Researcher: The target is Activator of Hsp90 ATPase homologue 1/2-like C-terminal domain-containing protein, from bacteria.

Target sequence: MDPITVQTVVKAPLDHVWKCWTTPEDINSWAFASADWEARESVNDVVTGGTFNTVMAAKDGSAAFDFSGVYTVVEEGSLIEYDLDDQRHVVVKFTETPEGVIVTQTFDPESENARDMQQEGWQAILNNFKSYAERTVR

Starting minibinder sequence: MTLEEIQKALYENSNPSMRELESGDLKVIRPSEFPSEDGSGPYITFQSFKKRNGKWKPIFPPVIFKA

A model of the two together, with the target as the first chain:
């Protein structure tokens, strides 16, 4: 199946955007699709061959699960690639422009949800990242 | 049931105790709704799972269901 791409423009310096994407306490603040979920206990070894894990939990306590993967490429400030624990591949690019940092996520879709629903879910998390990074820039 | 059918059944059900539905090797969980930050209405998100080797594995990411 063809990969799906979502993107946003973050109006913040690249070093801040990279910090927000990779720092566990920052990840806990944005890595969810909507306010009825939260991210907890993130760990992130952001190097090629490293691993990450975030506990994704519903705020009402009804569910929790691990979101985890293994980095296959890390180029600081520009490129992250990783495989999810279901082996789907994700590519994240950071591109500086005069308008801000373009953050682009290209991911392998899974076969259960419609493509447009998957795109909307990934885009929602990315939009939350943009909001967080912009409100926390110095 | 297909994943979409499960999601629709949960979306249309107003019973507060109906927050998850399982059909075959698929399960969908809907947490409590919260208002959006701008007051425009609650987001309705679903976290889906597929059973593999006797264990429920998440299908990431959660999806936003729109009626």
């Amino acid at each position: 199946m063809d990969p799906i791409t979502v993107q946003t423009v973050v109006k913040a310096p690249l070093d801040h955007v990279w910090k927000c994407w990779t720092t566990p306490e920052d990840i806990n603040s944005w890595a969810f699709a909507s306010a009825d979920w939260e991210a907890r206990e993130s760990v992130n070894d952001v190097v090629t061959g490293g691993t990450f894990n975030t506990v994704m939990a519903a705020k009402d306590g009804s569910a929790a699960f691990d979101f985890s993967g293994v980095y296959t490429v890390v180029e600081e400030g520009s490129l992250i690639e990783y495989d999810l624990d279901d082996q789907r591949h994700v590519v994240v690019k950071f591109t500086e422009t005069p308008e801000g940092v373009i953050v682009t996520q290209t991911f392998d879709p899974e076969s259960e949800n419609a493509r447009d629903m998957q795109q909307e879910g990934w885009q929602a998390i990315l939009n939350n990242f943009k909001s967080y990074a912009e409100r926390t820039v110095r | 049931m297909t994943l979409e059918e499960i999601q629709k059944a949960l979306y249309e059900n107003s019973n507060p105790s109906m927050r998850e539905l399982e059909s075959g090797d698929l399960k969908v969980i809907r947490p409590s709704e919260f208002p959006s930050e701008d007051g425009s209405g609650p987001y309705i998100t679903f976290q889906s799972f597929k059973k593999r080797n006797g264990k429920w594995k998440p299908i990431f990411p959660p999806v936003i269901f729109k009626a």

Modeller: All structures and binding changes here are computed rather than measured, and reflect how a structure predictor rates each variant's interface.

Researcher: What does R19N do to the starting binder, our first reference?

Modeller: Predicted affinity is about the same, so the reference stays. Arg19, in a binder loop, forms a salt bridge with target Asp60, whereas asparagine only grazes target Ser62. That bridge seems to contribute little.

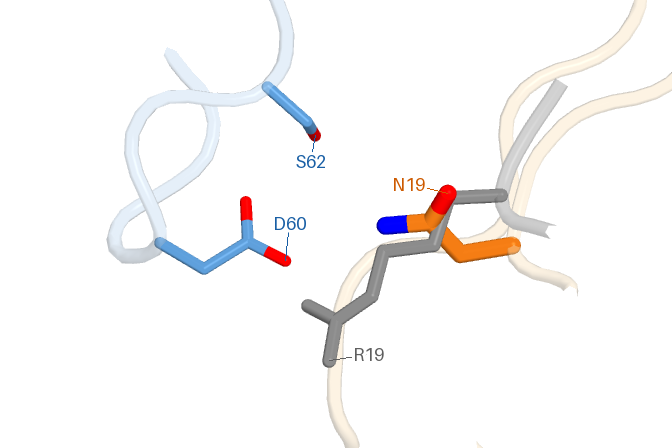
R19N beside target Asp60 and Ser62, with the old side chain gray, the new one orange and target residues blue. Only one of the repeated predictions is pictured each time, with dashes for its possible hydrogen bonds; the text follows the consensus of the predictions, so the two can differ.

Researcher: What about P61V with I64D?

Modeller: Predicted binding is weaker. In the reference, the binder's loop residue Pro61 rests against Gly121 and Trp122 on a target helix, while binder Ile64 only brushes the target. The variant cannot be placed reliably, and either change could be responsible.

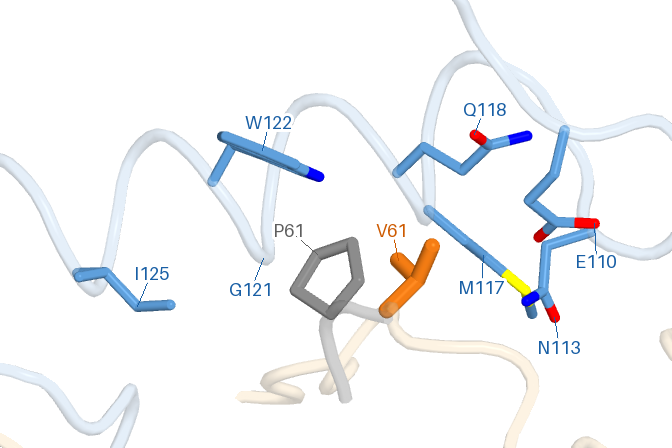
P61V with target Gln118, Gly121, Trp122 and Ile125.

Researcher: And P61L together with V63Y?

Modeller: This pair lowers predicted affinity, and its docking is uncertain. It replaces the Pro61 ring and enlarges binder Val63, which lies against target Met117. The loop may not accommodate the bulk, but the two effects cannot be separated.

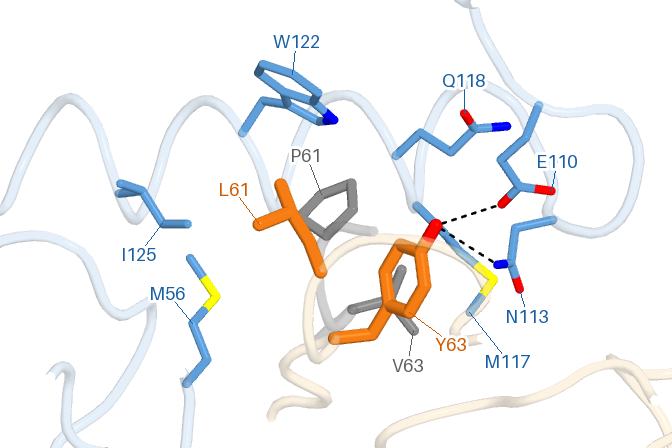
P61L and V63Y near target Asn113, Met117 and Trp122.

Researcher: How does Q7E with I59L fare?

Modeller: Predicted binding is stronger, and this design becomes the reference. In the binder's first helix, Gln7 hydrogen-bonds to target Asn113, which glutamate hardly reaches. Leu59 keeps isoleucine's loop contacts with target Glu110 and Glu112. Binder Leu26, Pro61 and Val63 gain contacts with target Glu112, Gln118 and Asn113 respectively, though some other contacts go. The binder may settle better, but neither change can claim the credit alone.

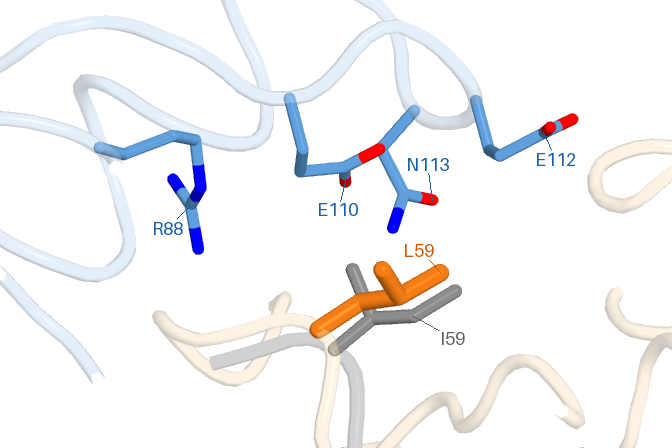
I59L among target Arg88, Glu110, Glu112 and Asn113.

Researcher: What happens with I29Y and P61M?

Modeller: Predicted affinity is far lower. Ile29, on the binder's second strand, touches target Trp37 and Ala63 in the reference, and Pro61 meets the target helix. Both replacements are larger and might crowd these sites, though the modelled arrangement is too doubtful to show it.

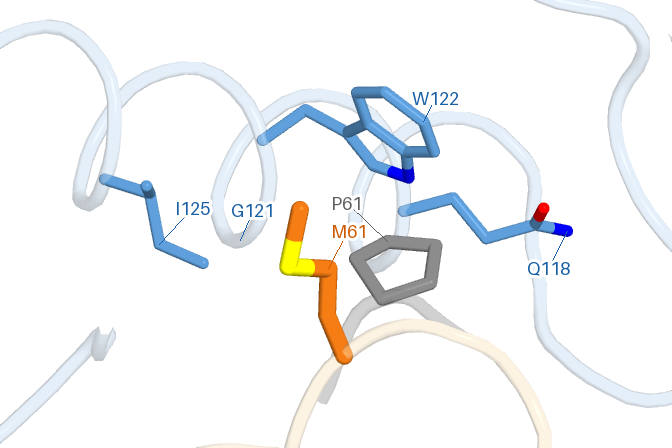
P61M with target Gln118, Gly121, Trp122 and Ile125.

Researcher: Take L3I with E7M, both in the binder's first helix.

Modeller: Predicted binding is essentially unchanged, and neither is kept. Ile3 retains leucine's contact with target Glu112 but loses Asn113, while Met7 leans on target Met117, which glutamate only skims. The gain and loss may offset each other.

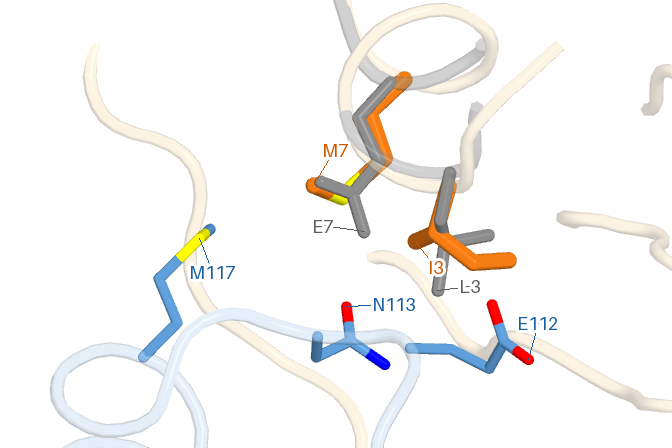
L3I and E7M beside target Glu112, Asn113 and Met117.

Researcher: What does K50F do?

Modeller: It makes predicted binding much weaker, with no dependable placement of the binder. Lys50, on the binder's third strand, forms a salt bridge with target Glu112. Phenylalanine cannot pair with that acid, which suggests the positive charge matters here.

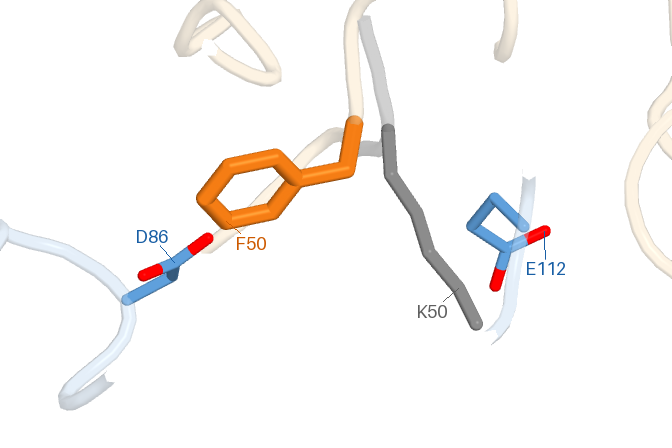
K50F near target Asp86 and Glu112.

Researcher: And P31R?

Modeller: Predicted affinity is much lower. Pro31, in a binder loop, nestles against target Asp36, Trp37 and Ala58. Arginine could in principle pair with the aspartate, yet no convincing complex emerges. The site probably suits a compact, rigid ring.

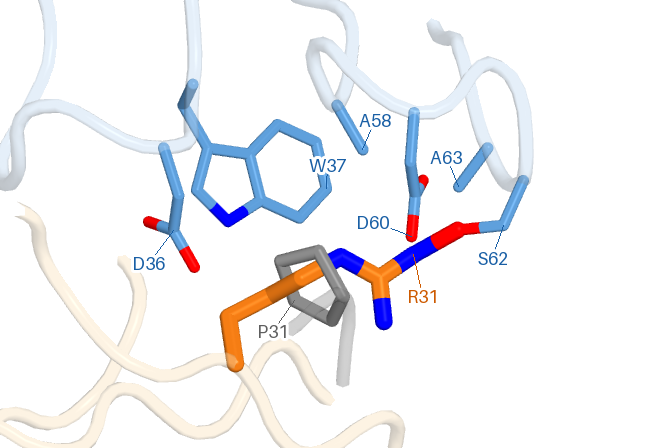
P31R among target Asp36, Trp37, Ala58 and Asp60.

Researcher: What about F34W?

Modeller: Predicted affinity holds roughly level, so the reference stands. The binder's loop residue Phe34 touches target Asp36, while tryptophan finds no consistent partner. That contact appears dispensable.

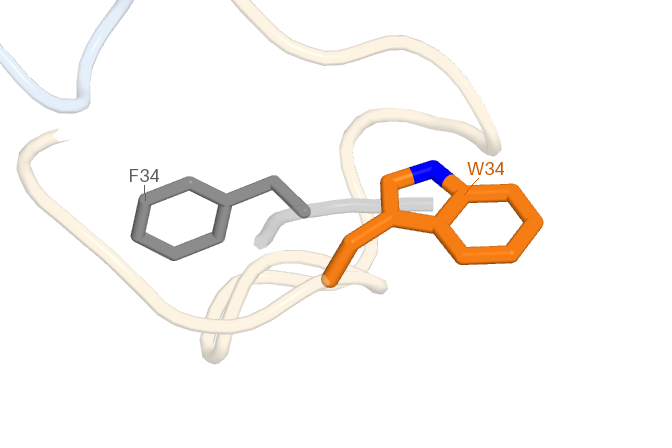
F34W, with the old binder laid onto the new pose and no target residue close enough to draw.

Researcher: How does P61K do by itself?

Modeller: Predicted binding is far weaker, and the binder's position becomes uncertain. Lysine puts a flexible, charged chain where proline meets target Gln118, Gly121 and Trp122. This isolates position 61 and, like the earlier paired changes, fits a need for proline's shape and backbone restraint.

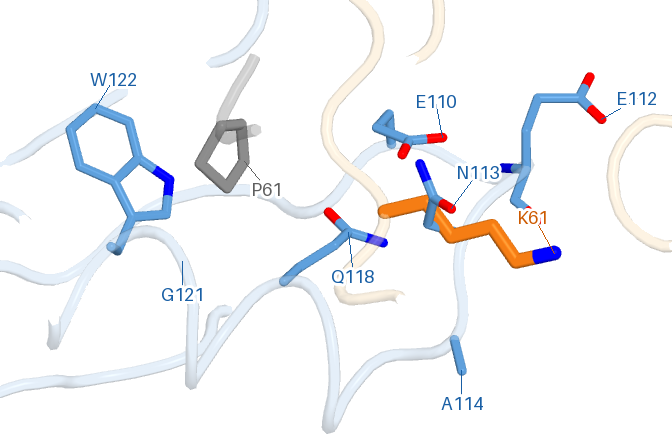
P61K, laid onto the earlier design's pose, near target Gln118, Gly121 and Trp122.

Researcher: What comes of F60L?

Modeller: A large drop in predicted affinity. The binder's loop residue Phe60 lies against target Phe65, Phe67, Trp122 and Ile125, and its backbone hydrogen-bonds to target Arg88. Leucine gives no trustworthy pose, so being hydrophobic is apparently not enough for this largely aromatic patch.

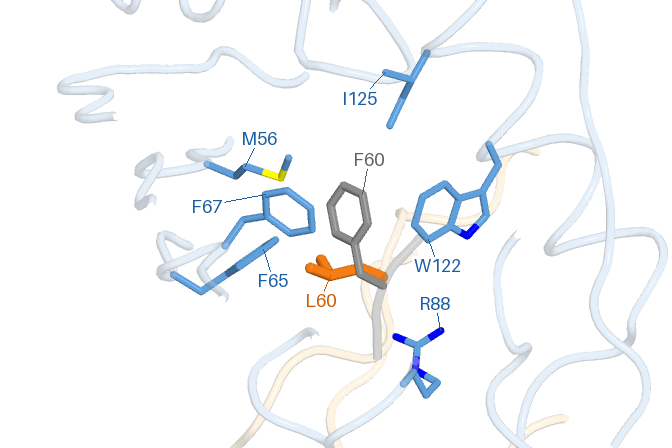
F60L with target Phe65, Phe67, Arg88, Trp122 and Ile125.

Researcher: And F60P?

Modeller: Predicted binding is much stronger, making this the new reference. Proline keeps the contacts with target Phe65 and Phe67 and the backbone bond to Arg88, while giving up Trp122 and Ile125. Elsewhere, binder Thr45 gains a hydrogen bond to target Trp37, and binder Lys50 sits closer against target Glu112. Since leucine fails, shrinking the side chain cannot be the whole explanation. More likely, proline stiffens the run of Pro60, Pro61 and Pro62 into a shape that fits, with rings well suited to aromatic partners.

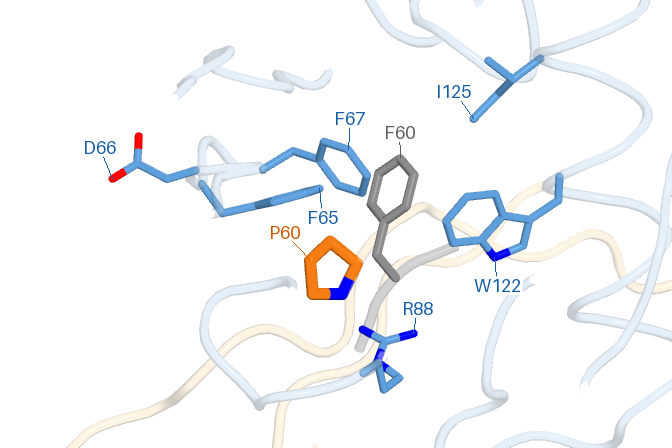
F60P with target Phe65, Phe67, Arg88, Trp122 and Ile125.

Researcher: What does P31D do to that reference?

Modeller: Predicted affinity is far lower, and the docking is unreliable. Aspartate removes the ring that meets target Trp37 and Ala58 and brings negative charge near target Asp36. With arginine also failing, losing proline seems more important than the sign of the charge.

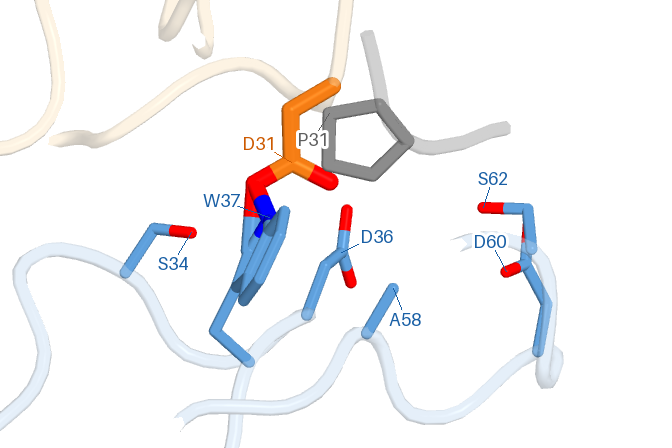
P31D near target Asp36, Trp37, Ala58 and Asp60.

Researcher: How about R19E with P62I?

Modeller: Together they give much weaker predicted binding and no settled pose. Binder Arg19 now only grazes target Asp60, whereas binder Pro62 lies against target Trp37 and Phe65. Losing that ring is a plausible cause, but glutamate could also be repelled by Asp60.

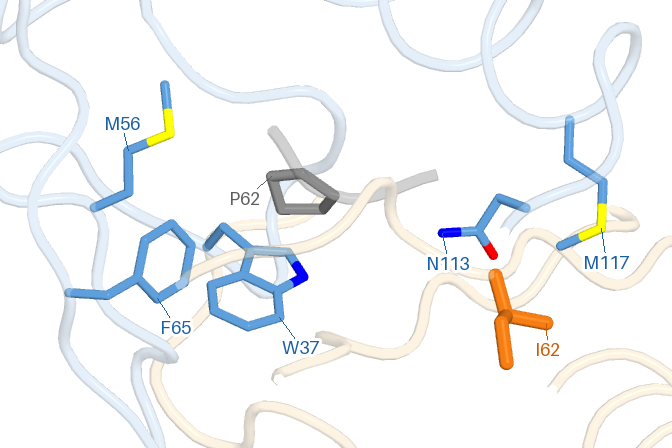
P62I, laid onto the earlier design's pose, with target Trp37, Met56 and Phe65.

Researcher: What is the effect of E33R?

Modeller: Predicted affinity is much the same, and the change is not kept. Glu33, in a binder loop, sits near the like-charged target Asp36. Arginine removes that mismatch but makes only glancing contact, so the repulsion probably costs little.

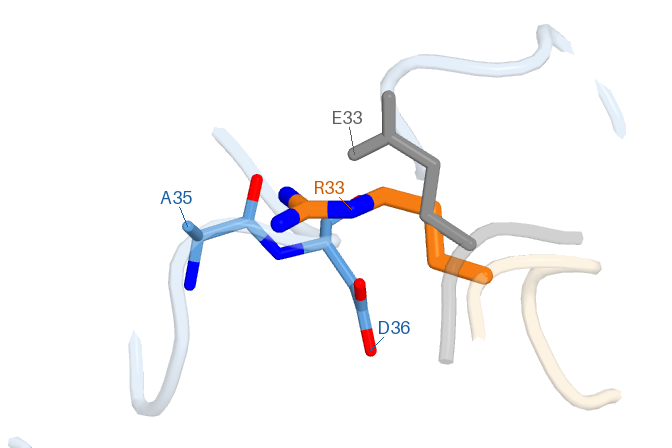
E33R beside target Ala35 and Asp36.

Researcher: And F65Y in the binder?

Modeller: Predicted binding is far weaker. Tyrosine still touches target Met117, as phenylalanine does from this loop position, but neighbouring binder Ile64 loses its hydrogen bond to the Met117 backbone. The added hydroxyl may displace this stretch of the binder.

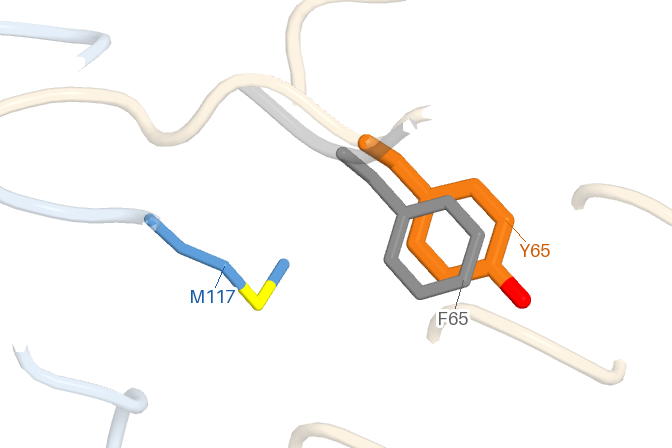
Binder change F65Y beside target Met117.

Researcher: What happens with P31S?

Modeller: Predicted affinity falls a long way. Serine only skims target Asp36 and Asp60, abandoning proline's contacts with Trp37 and Ala58. Farther off, binder Pro61 loses target Met56, and binder Pro62 loses target Phe65. Even a small, neutral replacement fails, so Pro31 may help seat the whole binder.

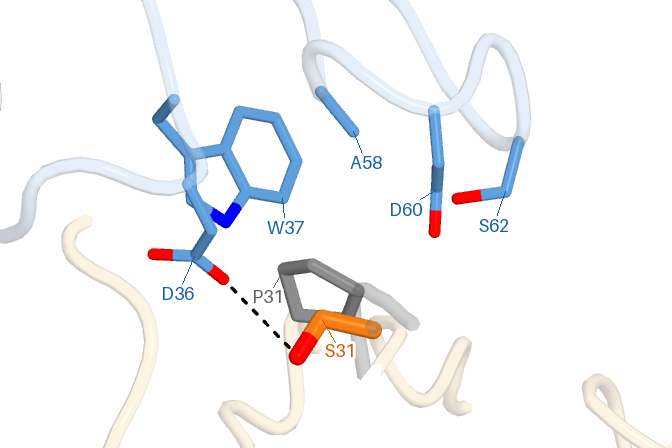
P31S among target Asp36, Trp37, Ala58 and Asp60.

Researcher: What about M18K?

Modeller: Predicted affinity is higher, and this design becomes the reference. Neither methionine nor lysine at this binder loop position touches the target consistently. Binder Ile29 gains target Ser62, while binder Pro31 loses target Asp36. These contacts do not explain the gain, although extra positive charge might suit the acidic target.

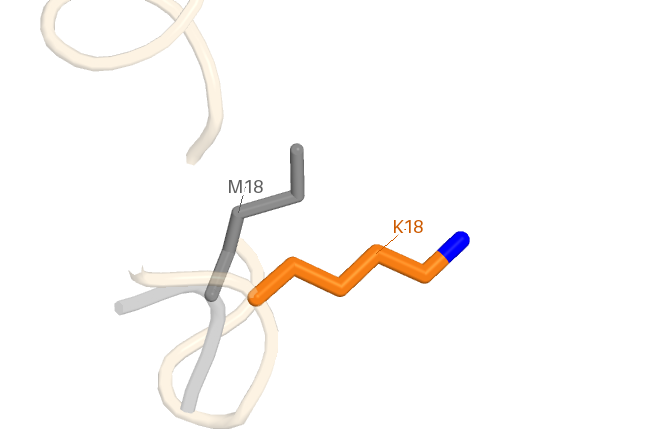
M18K, with no target residue close enough to draw.

Researcher: Which design is best overall?

Modeller: The one carrying Q7E, M18K, I59L and F60P. Its predicted binding is far stronger than the starting binder's, and its interface is modelled with confidence.

Final sequence: MTLEEIEKALYENSNPSKRELESGDLKVIRPSEFPSEDGSGPYITFQSFKKRNGKWKPLPPPVIFKA

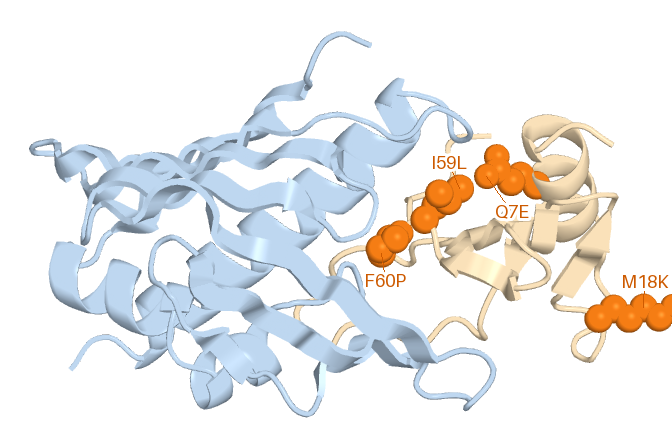
The whole final complex, with the target pale blue, the binder pale orange and side chains that differ from the start as orange spheres.

Researcher: So what does this target want from a binder?

Modeller: The predictions favor rigid, nonpolar rings against its aromatic surface. In the best design, binder Pro60 meets target Phe65 and Phe67, with a backbone bond to Arg88. Pro61 covers target Met56, Phe67, Trp122 and Ile125, and Pro62 meets target Trp37 and Phe65. From another loop, Pro31 rests on target Trp37 and Ala58. The evidence is most direct for binder positions 31, 60 and 61, each changed on its own.

Around that core, the predictions favor binder Lys50 paired with target Glu112, and binder Phe65 against target Met117 with the adjacent backbone hydrogen bond intact. Lys18 helps for unclear reasons, and Glu7 and Leu59 are supported only as a pair. Binder positions 19, 33 and 34 tolerate the single changes tried, without benefit.

The changes to avoid are charged or polar replacements for Pro31, replacing Pro61, leucine at 60, trading the charge of Lys50 for an aromatic ring, and adding a hydroxyl to binder Phe65.